Engineer: Which part of the target does the binder cover?

Analyst: The target is tyrosine--tRNA ligase from Clostridium sp., perhaps only one domain of it. The binder, an 81-residue minibinder, covers a loop running from Glu26 to Ser30, the helix after it from Lys31 to Gln40, and two strand residues, Arg71 and Lys75. The loop offers a greasy patch around Val28 and Pro29. The helix is mostly charged, with Lys31, Arg35 and Arg36 positive and Glu33 negative.

Engineer: These are the two starting sequences.
Target: MSTVPMVSISKDMINANILEILVQTEIVPSKAEGRRLIQQGGLTINEEKISDVNALFNENFLVDGSALVKRGKKKFYKLIVQ
Starting binder: DDRIIRIAERMKRSAEDPDDKESFEKFVRYIREAANTTDRARARDLIDFARMIVDFYPGAEENPDARELRRLLAELRRRYQ

Structure prediction before any mutation:
Amino acid sequence: MSTVPMVSISKDMINANILEILVQTEIVPSKAEGRRLIQQGGLTINEEKISDVNALFNENFLVDGSALVKRGKKKFYKLIVQ
Amino acid sequence: DDRIIRIAERMKRSAEDPDDKESFEKFVRYIREAANTTDRARARDLIDFARMIVDFYPGAEENPDARELRRLLAELRRRYQ
């Protein structure tokens, strides 16, 4: 937890497709890996599993200005909006 | 590593899904950047990202190129510990 990398999106991305956010923030390398990650149940935002590859991000994911993104079992990212 | 890049380019040519072709293009970029950076933590992160591309590729456990890439990436990563 003390070394969780921070990634950011612009305000224009708040309602974007979560998959697109994953690629733009380099949480995943491309859409192929992002789709497979979501389909396999390996993506969590604030402890909520994301199971729909078409799911949209929204400001309700931001808690005190950030969202905690978990990729797989061990990779965490702190997502902020700039 | 020329061998890692050659195998990745073969996998890019063999992939049918355009998104998988894009993944292997990024794989090559990650490997080249890892070879050119002096930041050891960044090099390890780039290699881990390349490994993710292989791990998520369909049929990777049975694909000889994917198995060889996994072996070579593990060897390469050790250089940056």
How far can the structures and rankings be trusted?

Analyst: Every structure and every binding effect discussed here is computed, not measured. Whether any of these designs really binds is unknown.

Engineer: The first step makes two substitutions, Y30L and F49I. On binder helix 2, Tyr30 rests against target Pro29. On helix 3, Phe49 covers target Glu26, Ile27, Val28 and Pro29. What happens when both shrink to aliphatic side chains?

Analyst: Predicted affinity is higher, so Leu30 and Ile49 enter the incumbent. Ile49 keeps only Pro29, and Leu30 has no lasting target contact. Elsewhere, binder Asp19 gains a salt bridge with Lys31, while Lys26 loses its hydrogen bond to the backbone of Pro29. The new salt bridge may help, but the two substitutions can't be credited separately.

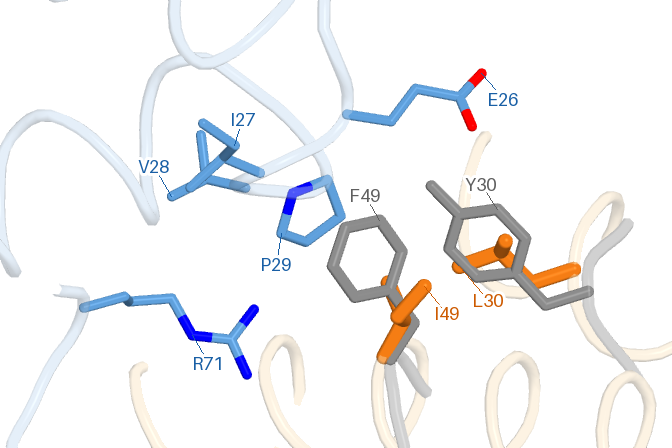
Y30L and F49I near target Glu26, Ile27, Val28, Pro29 and Arg71, with old side chains gray, new ones orange and target residues blue. Here and below, any dashes link polar atoms that lie close in one sampled model; the discussion ignores those that don't recur across predictions.

Engineer: Next is Y57D, in the loop after helix 3. Tyr57 makes only slight contact with target Arg36. Does an acid do better there?

Analyst: Predicted affinity is much lower, and the incumbent stays. The model has no reliable placement for this variant, so its new contacts can't be read. An acid near Arg36 looks favorable on charge alone, so the known contact doesn't explain the drop.

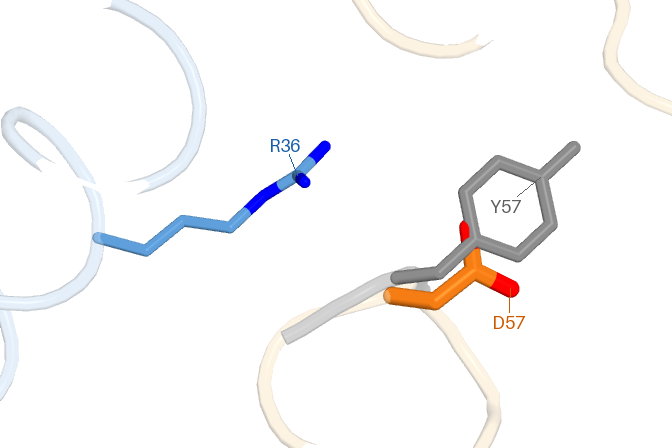
Y57D beside target Arg36.

Engineer: Now D20L. Asp20, on helix 2, forms a salt bridge with target Arg36 but also sits near Glu33, which carries the same charge. Is leucine a relief or a loss?

Analyst: A loss, and a large one: predicted affinity is much lower. The incumbent is unchanged. Leu20 only grazes Ala32 and Glu33, and the salt bridge from Asp19 to Lys31 disappears too. Giving up the charge pairing with Arg36 probably costs more than easing the repulsion from Glu33 returns.

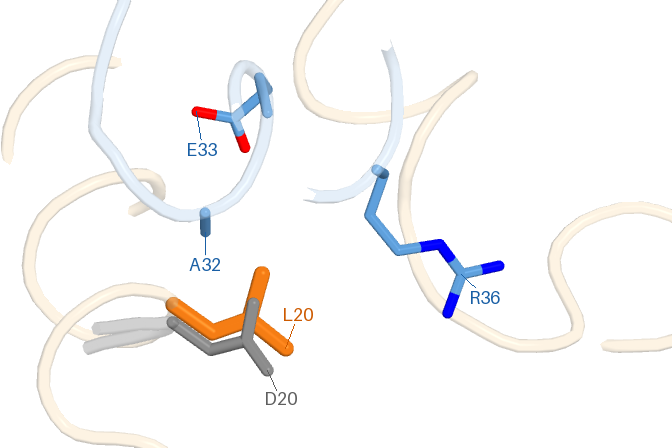
D20L near target Ala32, Glu33 and Arg36.

Engineer: The following step pairs S23Q with P58N. Ser23, on helix 2, hydrogen-bonds to target Ser30 and Glu33. Pro58, in the loop after helix 3, lies against Arg36. Both replacements are larger or more polar. What is the result?

Analyst: Much lower predicted affinity, so neither is kept. Again the predicted placement is too uncertain to say what Gln23 or Asn58 touches. Glutamine may be too long for the place a small serine fills, but with two substitutions made at once, the blame can't be assigned.

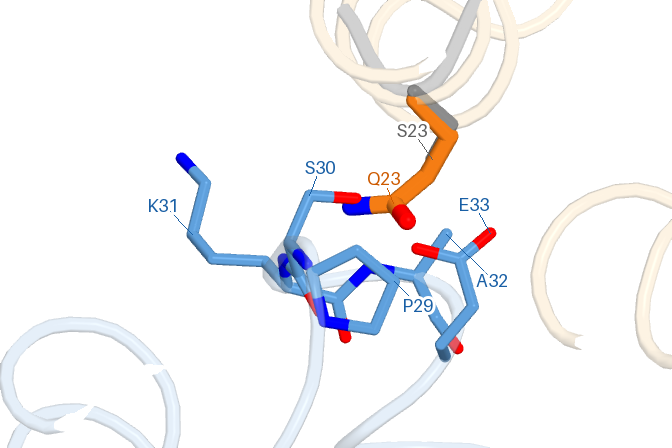
S23Q laid onto the earlier design's pose, near target Pro29, Ser30, Lys31, Ala32 and Glu33.

Engineer: I53D puts a charge on helix 3, where Ile53 lies against target Pro29 and Glu33. Does the site accept it?

Analyst: The model says no: predicted affinity is much lower, and Ile53 stays in the incumbent. The variant's position is not predicted reliably. A likely reason is that aspartate swaps a greasy contact with Pro29 for a negative charge near Glu33, which is also negative.

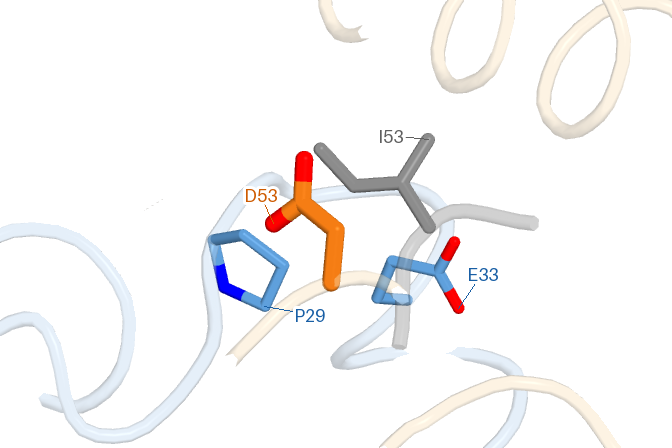
I53D near target Pro29 and Glu33.

Engineer: K26L does the reverse, replacing a charge with a greasy side chain. In the incumbent, Lys26 on helix 2 has only light contact with target Glu26 and Pro29. Is the charge dispensable?

Analyst: Apparently not. Predicted affinity is much lower and the incumbent holds. No trustworthy pose shows what Leu26 does. Losing a positive charge close to Glu26 is a plausible cause, although such light contact hardly accounts for so large a fall.

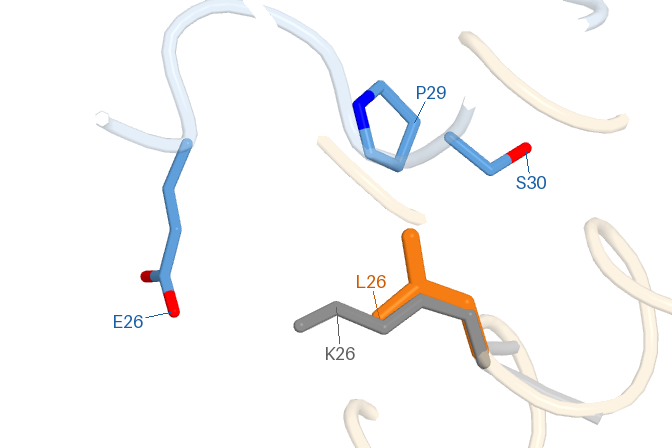
K26L laid onto the earlier design's pose, near target Glu26, Pro29 and Ser30.

Engineer: Back to position 53, this time with I53V. Ile53 still touches Pro29 and Glu33, and valine is slightly smaller but just as greasy. Does losing that bit of bulk matter?

Analyst: It does, and favorably: predicted affinity is higher, and Val53 joins the incumbent. It touches the same two target residues, Pro29 and Glu33, so the contacts don't explain the gain. They do show that the smaller side chain still reaches both.

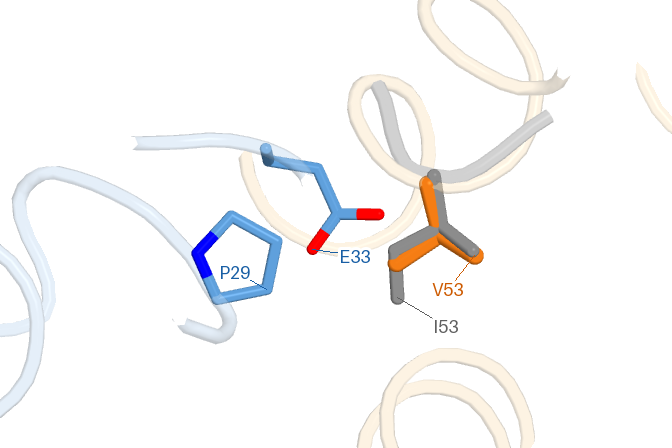
I53V near target Pro29 and Glu33.

Engineer: M52F also keeps a greasy side chain on helix 3. Met52 covers target Val28, Pro29 and Arg71. Can an aromatic ring take over?

Analyst: Predicted affinity is much lower, so Met52 remains. Phe52 still reaches Val28, Pro29 and Arg71, and those contacts alone can't account for the fall. The visible change is at the neighboring Phe56, whose backbone loses its hydrogen bond to Arg36. The bulkier ring may disturb the fit there.

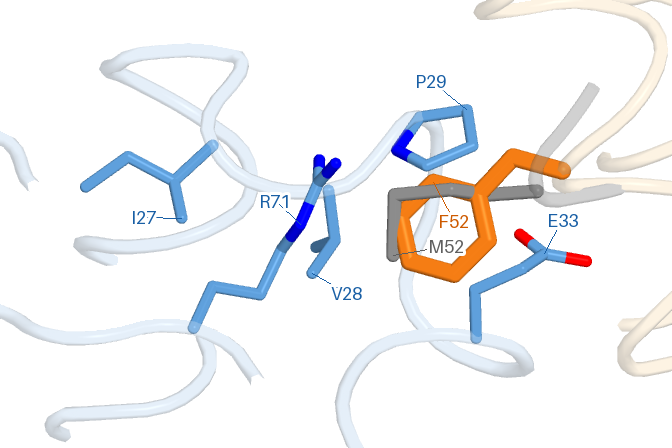
M52F near target Ile27, Val28, Pro29, Glu33 and Arg71.

Engineer: D19N removes a charge but changes the size very little. Asp19, on helix 2, forms salt bridges with target Lys31 and Arg35. How much does the charge matter?

Analyst: Predicted affinity is lower, though not drastically so, and Asp19 is retained. Asn19 keeps only slight contact with Ala32 and Arg35. A neutral side chain can't form salt bridges with the two positive residues, which probably explains the loss.

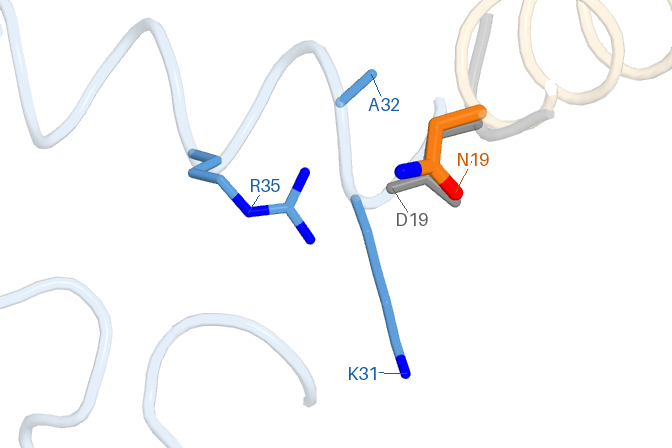
D19N near target Lys31, Ala32 and Arg35.

Engineer: D45Q also neutralizes an acid, but Asp45 on helix 3 has no lasting contact with the target. Should anything change?

Analyst: Predicted affinity is about the same, and the incumbent keeps Asp45. Gln45 has no lasting target contact either, which fits the flat result.

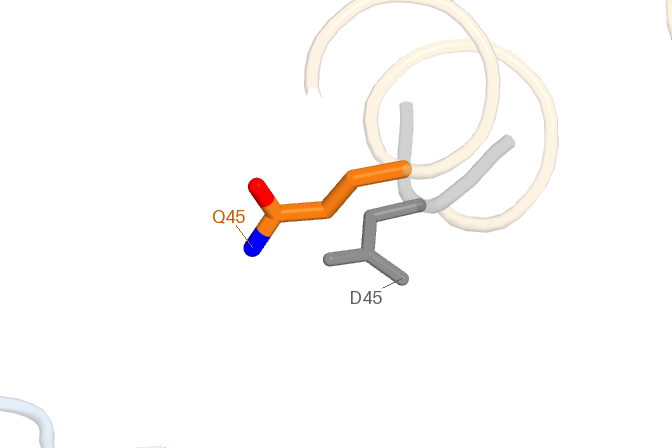
D45Q, with no target residue close enough to be drawn.

Engineer: The next step flips two charges, E22R and R42E. Glu22, on helix 2, sits at the edge of target Lys31. Arg42, on helix 3, forms a salt bridge with Glu26. What does the double reversal do?

Analyst: Predicted affinity is lower, and both original residues stay. Neither Arg22 nor Glu42 holds a steady target contact. Asp45 gains a salt bridge with Lys75, but Asp19 loses its one with Lys31. Each new side chain matches the charge of its target neighbor, so repulsion is a reasonable guess, though the two effects can't be separated.

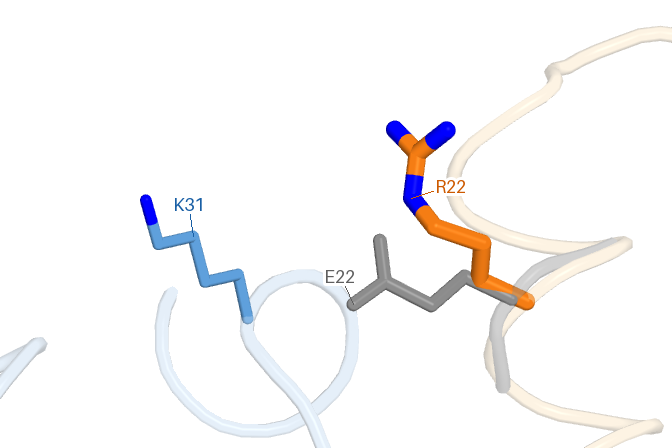
E22R near target Lys31.

Engineer: Position 19 again, now with D19Q. Asp19 bridges Lys31 and Arg35 in the incumbent. Glutamine is neutral like asparagine, but longer. Does the length count?

Analyst: It seems to. Predicted affinity is about the same as the incumbent's, which keeps Asp19. Gln19 drops the salt bridges but makes a hydrogen bond to Arg35, a firmer contact than asparagine has. That bond may offset the lost charge.

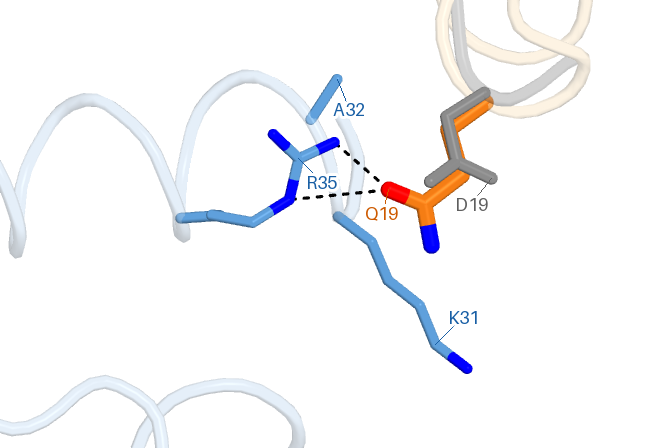
D19Q near target Lys31, Ala32 and Arg35.

Engineer: Then R42Y and M52D together. Arg42 pairs with target Glu26, and Met52 covers Val28, Pro29 and Arg71. One substitution removes a charge and the other adds one. Where does that leave the design?

Analyst: With much lower predicted affinity, so both are dropped. The complex isn't modelled with enough confidence to give contacts for Tyr42 or Asp52. Aspartate is a poor match for greasy Val28 and Pro29, and tyrosine can't replace the charge facing Glu26. Either could be responsible.

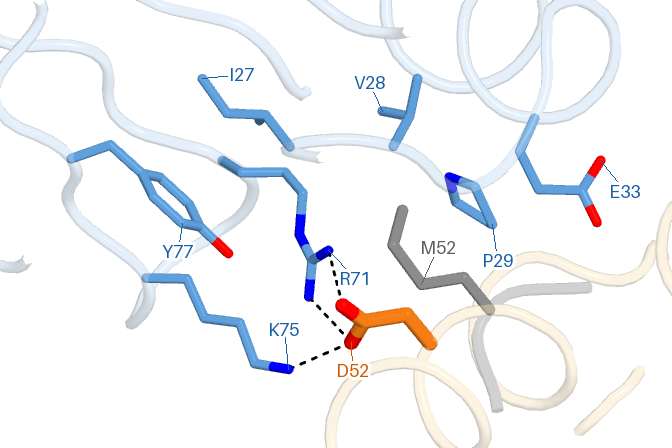
M52D near target Ile27, Val28, Pro29, Glu33, Arg71, Lys75 and Tyr77.

Engineer: F56H swaps one ring for a smaller, more polar one. At the end of helix 3, Phe56 spreads over target Glu33, Arg36, Leu37 and Gln40, and its backbone hydrogen-bonds to Arg36. Will histidine do?

Analyst: Predicted affinity is much lower, and Phe56 stays. His56 touches only Glu33, and the backbone hydrogen bond is gone. The smaller, more polar ring probably gives up too much greasy contact.

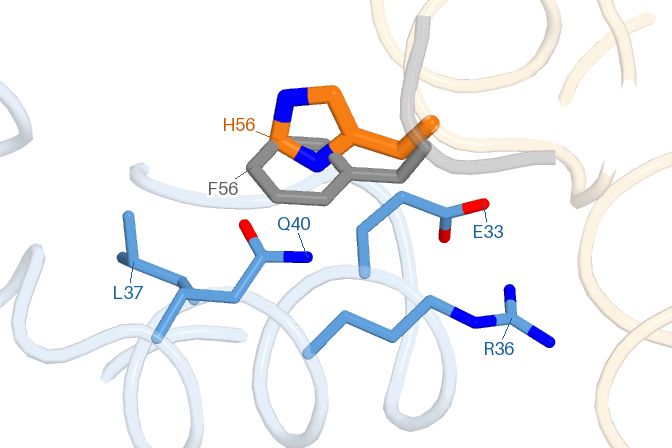
F56H near target Glu33, Arg36, Leu37 and Gln40.

Engineer: The same position changes again in F56V, alongside Y57H. Phe56 has the broad contacts just described, and Tyr57 brushes Arg36. Does a greasy but small residue fare better than histidine?

Analyst: It is also much lower in predicted affinity than the incumbent, which is unchanged. Val56 keeps Glu33 and Arg36 but loses Leu37, Gln40 and the backbone hydrogen bond. His57 has no steady target contact, and Met52 gains one with Glu33. Lost bulk at 56 is a likely factor, but Y57H may contribute.

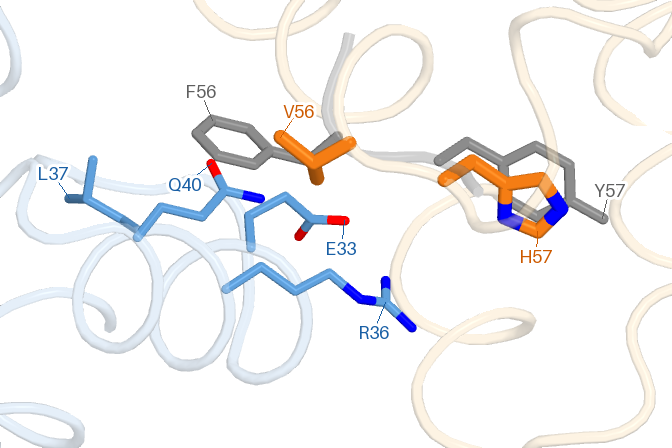
F56V and Y57H near target Glu33, Arg36, Leu37 and Gln40.

Engineer: I49L returns to helix 3. Ile49 touches only target Pro29. Leucine has the same number of atoms in a different shape. Is that enough to matter?

Analyst: Yes, predicted affinity is higher, and Leu49 replaces Ile49 in the incumbent. It reaches Glu26, Val28 and Pro29, while Lys26 gives up a salt bridge with Glu26. The wider greasy contact probably outweighs that loss.

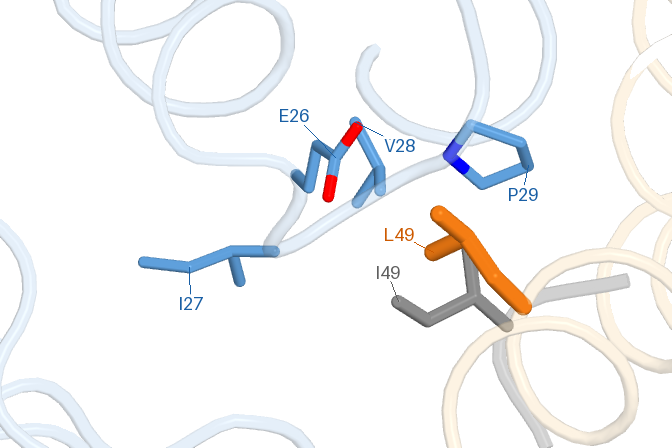
I49L near target Glu26, Ile27, Val28 and Pro29.

Engineer: And L49V, which trims the same side chain? Leu49 now covers Glu26, Val28 and Pro29.

Analyst: Predicted affinity is lower, so Leu49 stays. Val49 keeps Val28 and Pro29 but loses Glu26. Lys26 regains its salt bridge with Glu26, and Asp48 forms one with Lys75, yet neither makes up the difference. The shorter side chain probably fills the patch less well.

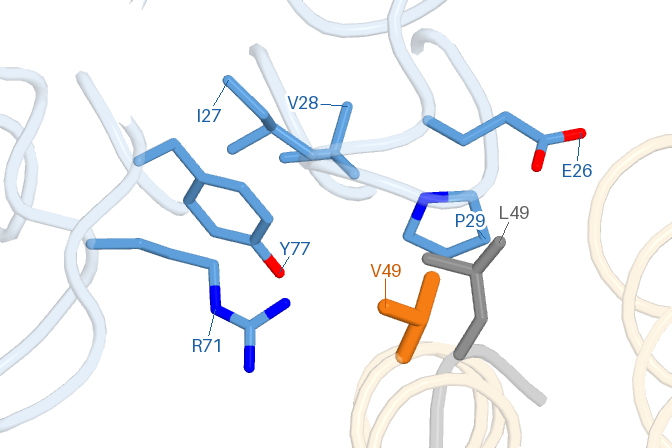
L49V near target Glu26, Ile27, Val28, Pro29, Arg71 and Tyr77.

Engineer: Which design comes out on top?

Analyst: The incumbent after I49L. It differs from the start by Leu30, Leu49 and Val53, and its predicted affinity is much higher than the starting design's.
Final binder: DDRIIRIAERMKRSAEDPDDKESFEKFVRLIREAANTTDRARARDLIDLARMVVDFYPGAEENPDARELRRLLAELRRRYQ

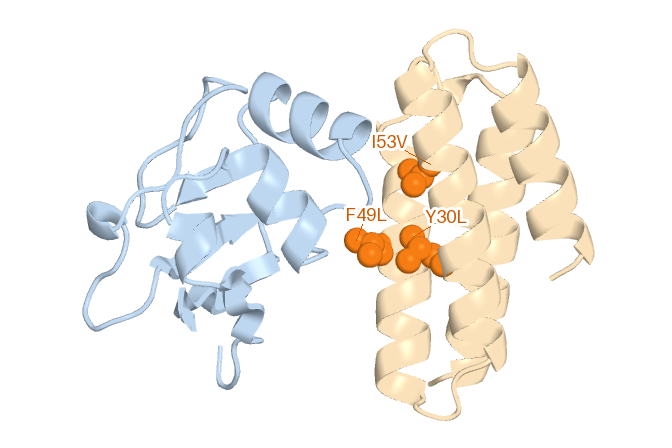
The whole final complex, target pale blue and binder pale orange, with the side chains that differ from the start as orange spheres.

Engineer: So what does this target want from a binder?

Analyst: The predictions favor a greasy strip on helix 3 against the loop at Val28 and Pro29. Position 49 does best with leucine among the aliphatics tried; phenylalanine was never compared with it directly. Position 52 favors methionine over phenylalanine, and position 53 favors valine over isoleucine, with aspartate strongly disfavored. Position 56 favors phenylalanine, whose broad ring covers Glu33, Arg36, Leu37 and Gln40.

Around that strip, charges should oppose their neighbors. Asp20 suits Arg36, and Lys26 is worth keeping near Glu26. Position 19 needs a side chain that engages Arg35: aspartate and glutamine rank alike, and asparagine falls behind. Glu22 facing Lys31 and Arg42 facing Glu26 look sensible, but they were only changed together or alongside another residue. The same doubt covers Ser23 and Pro58. Tyr57 is best left alone, for reasons the contacts don't reveal.

What to avoid is an acid against the greasy loop, a small or polar replacement for Phe56, and matching charges face to face. Position 45, which touches nothing steadily, tolerates glutamine and offers little to gain from that change.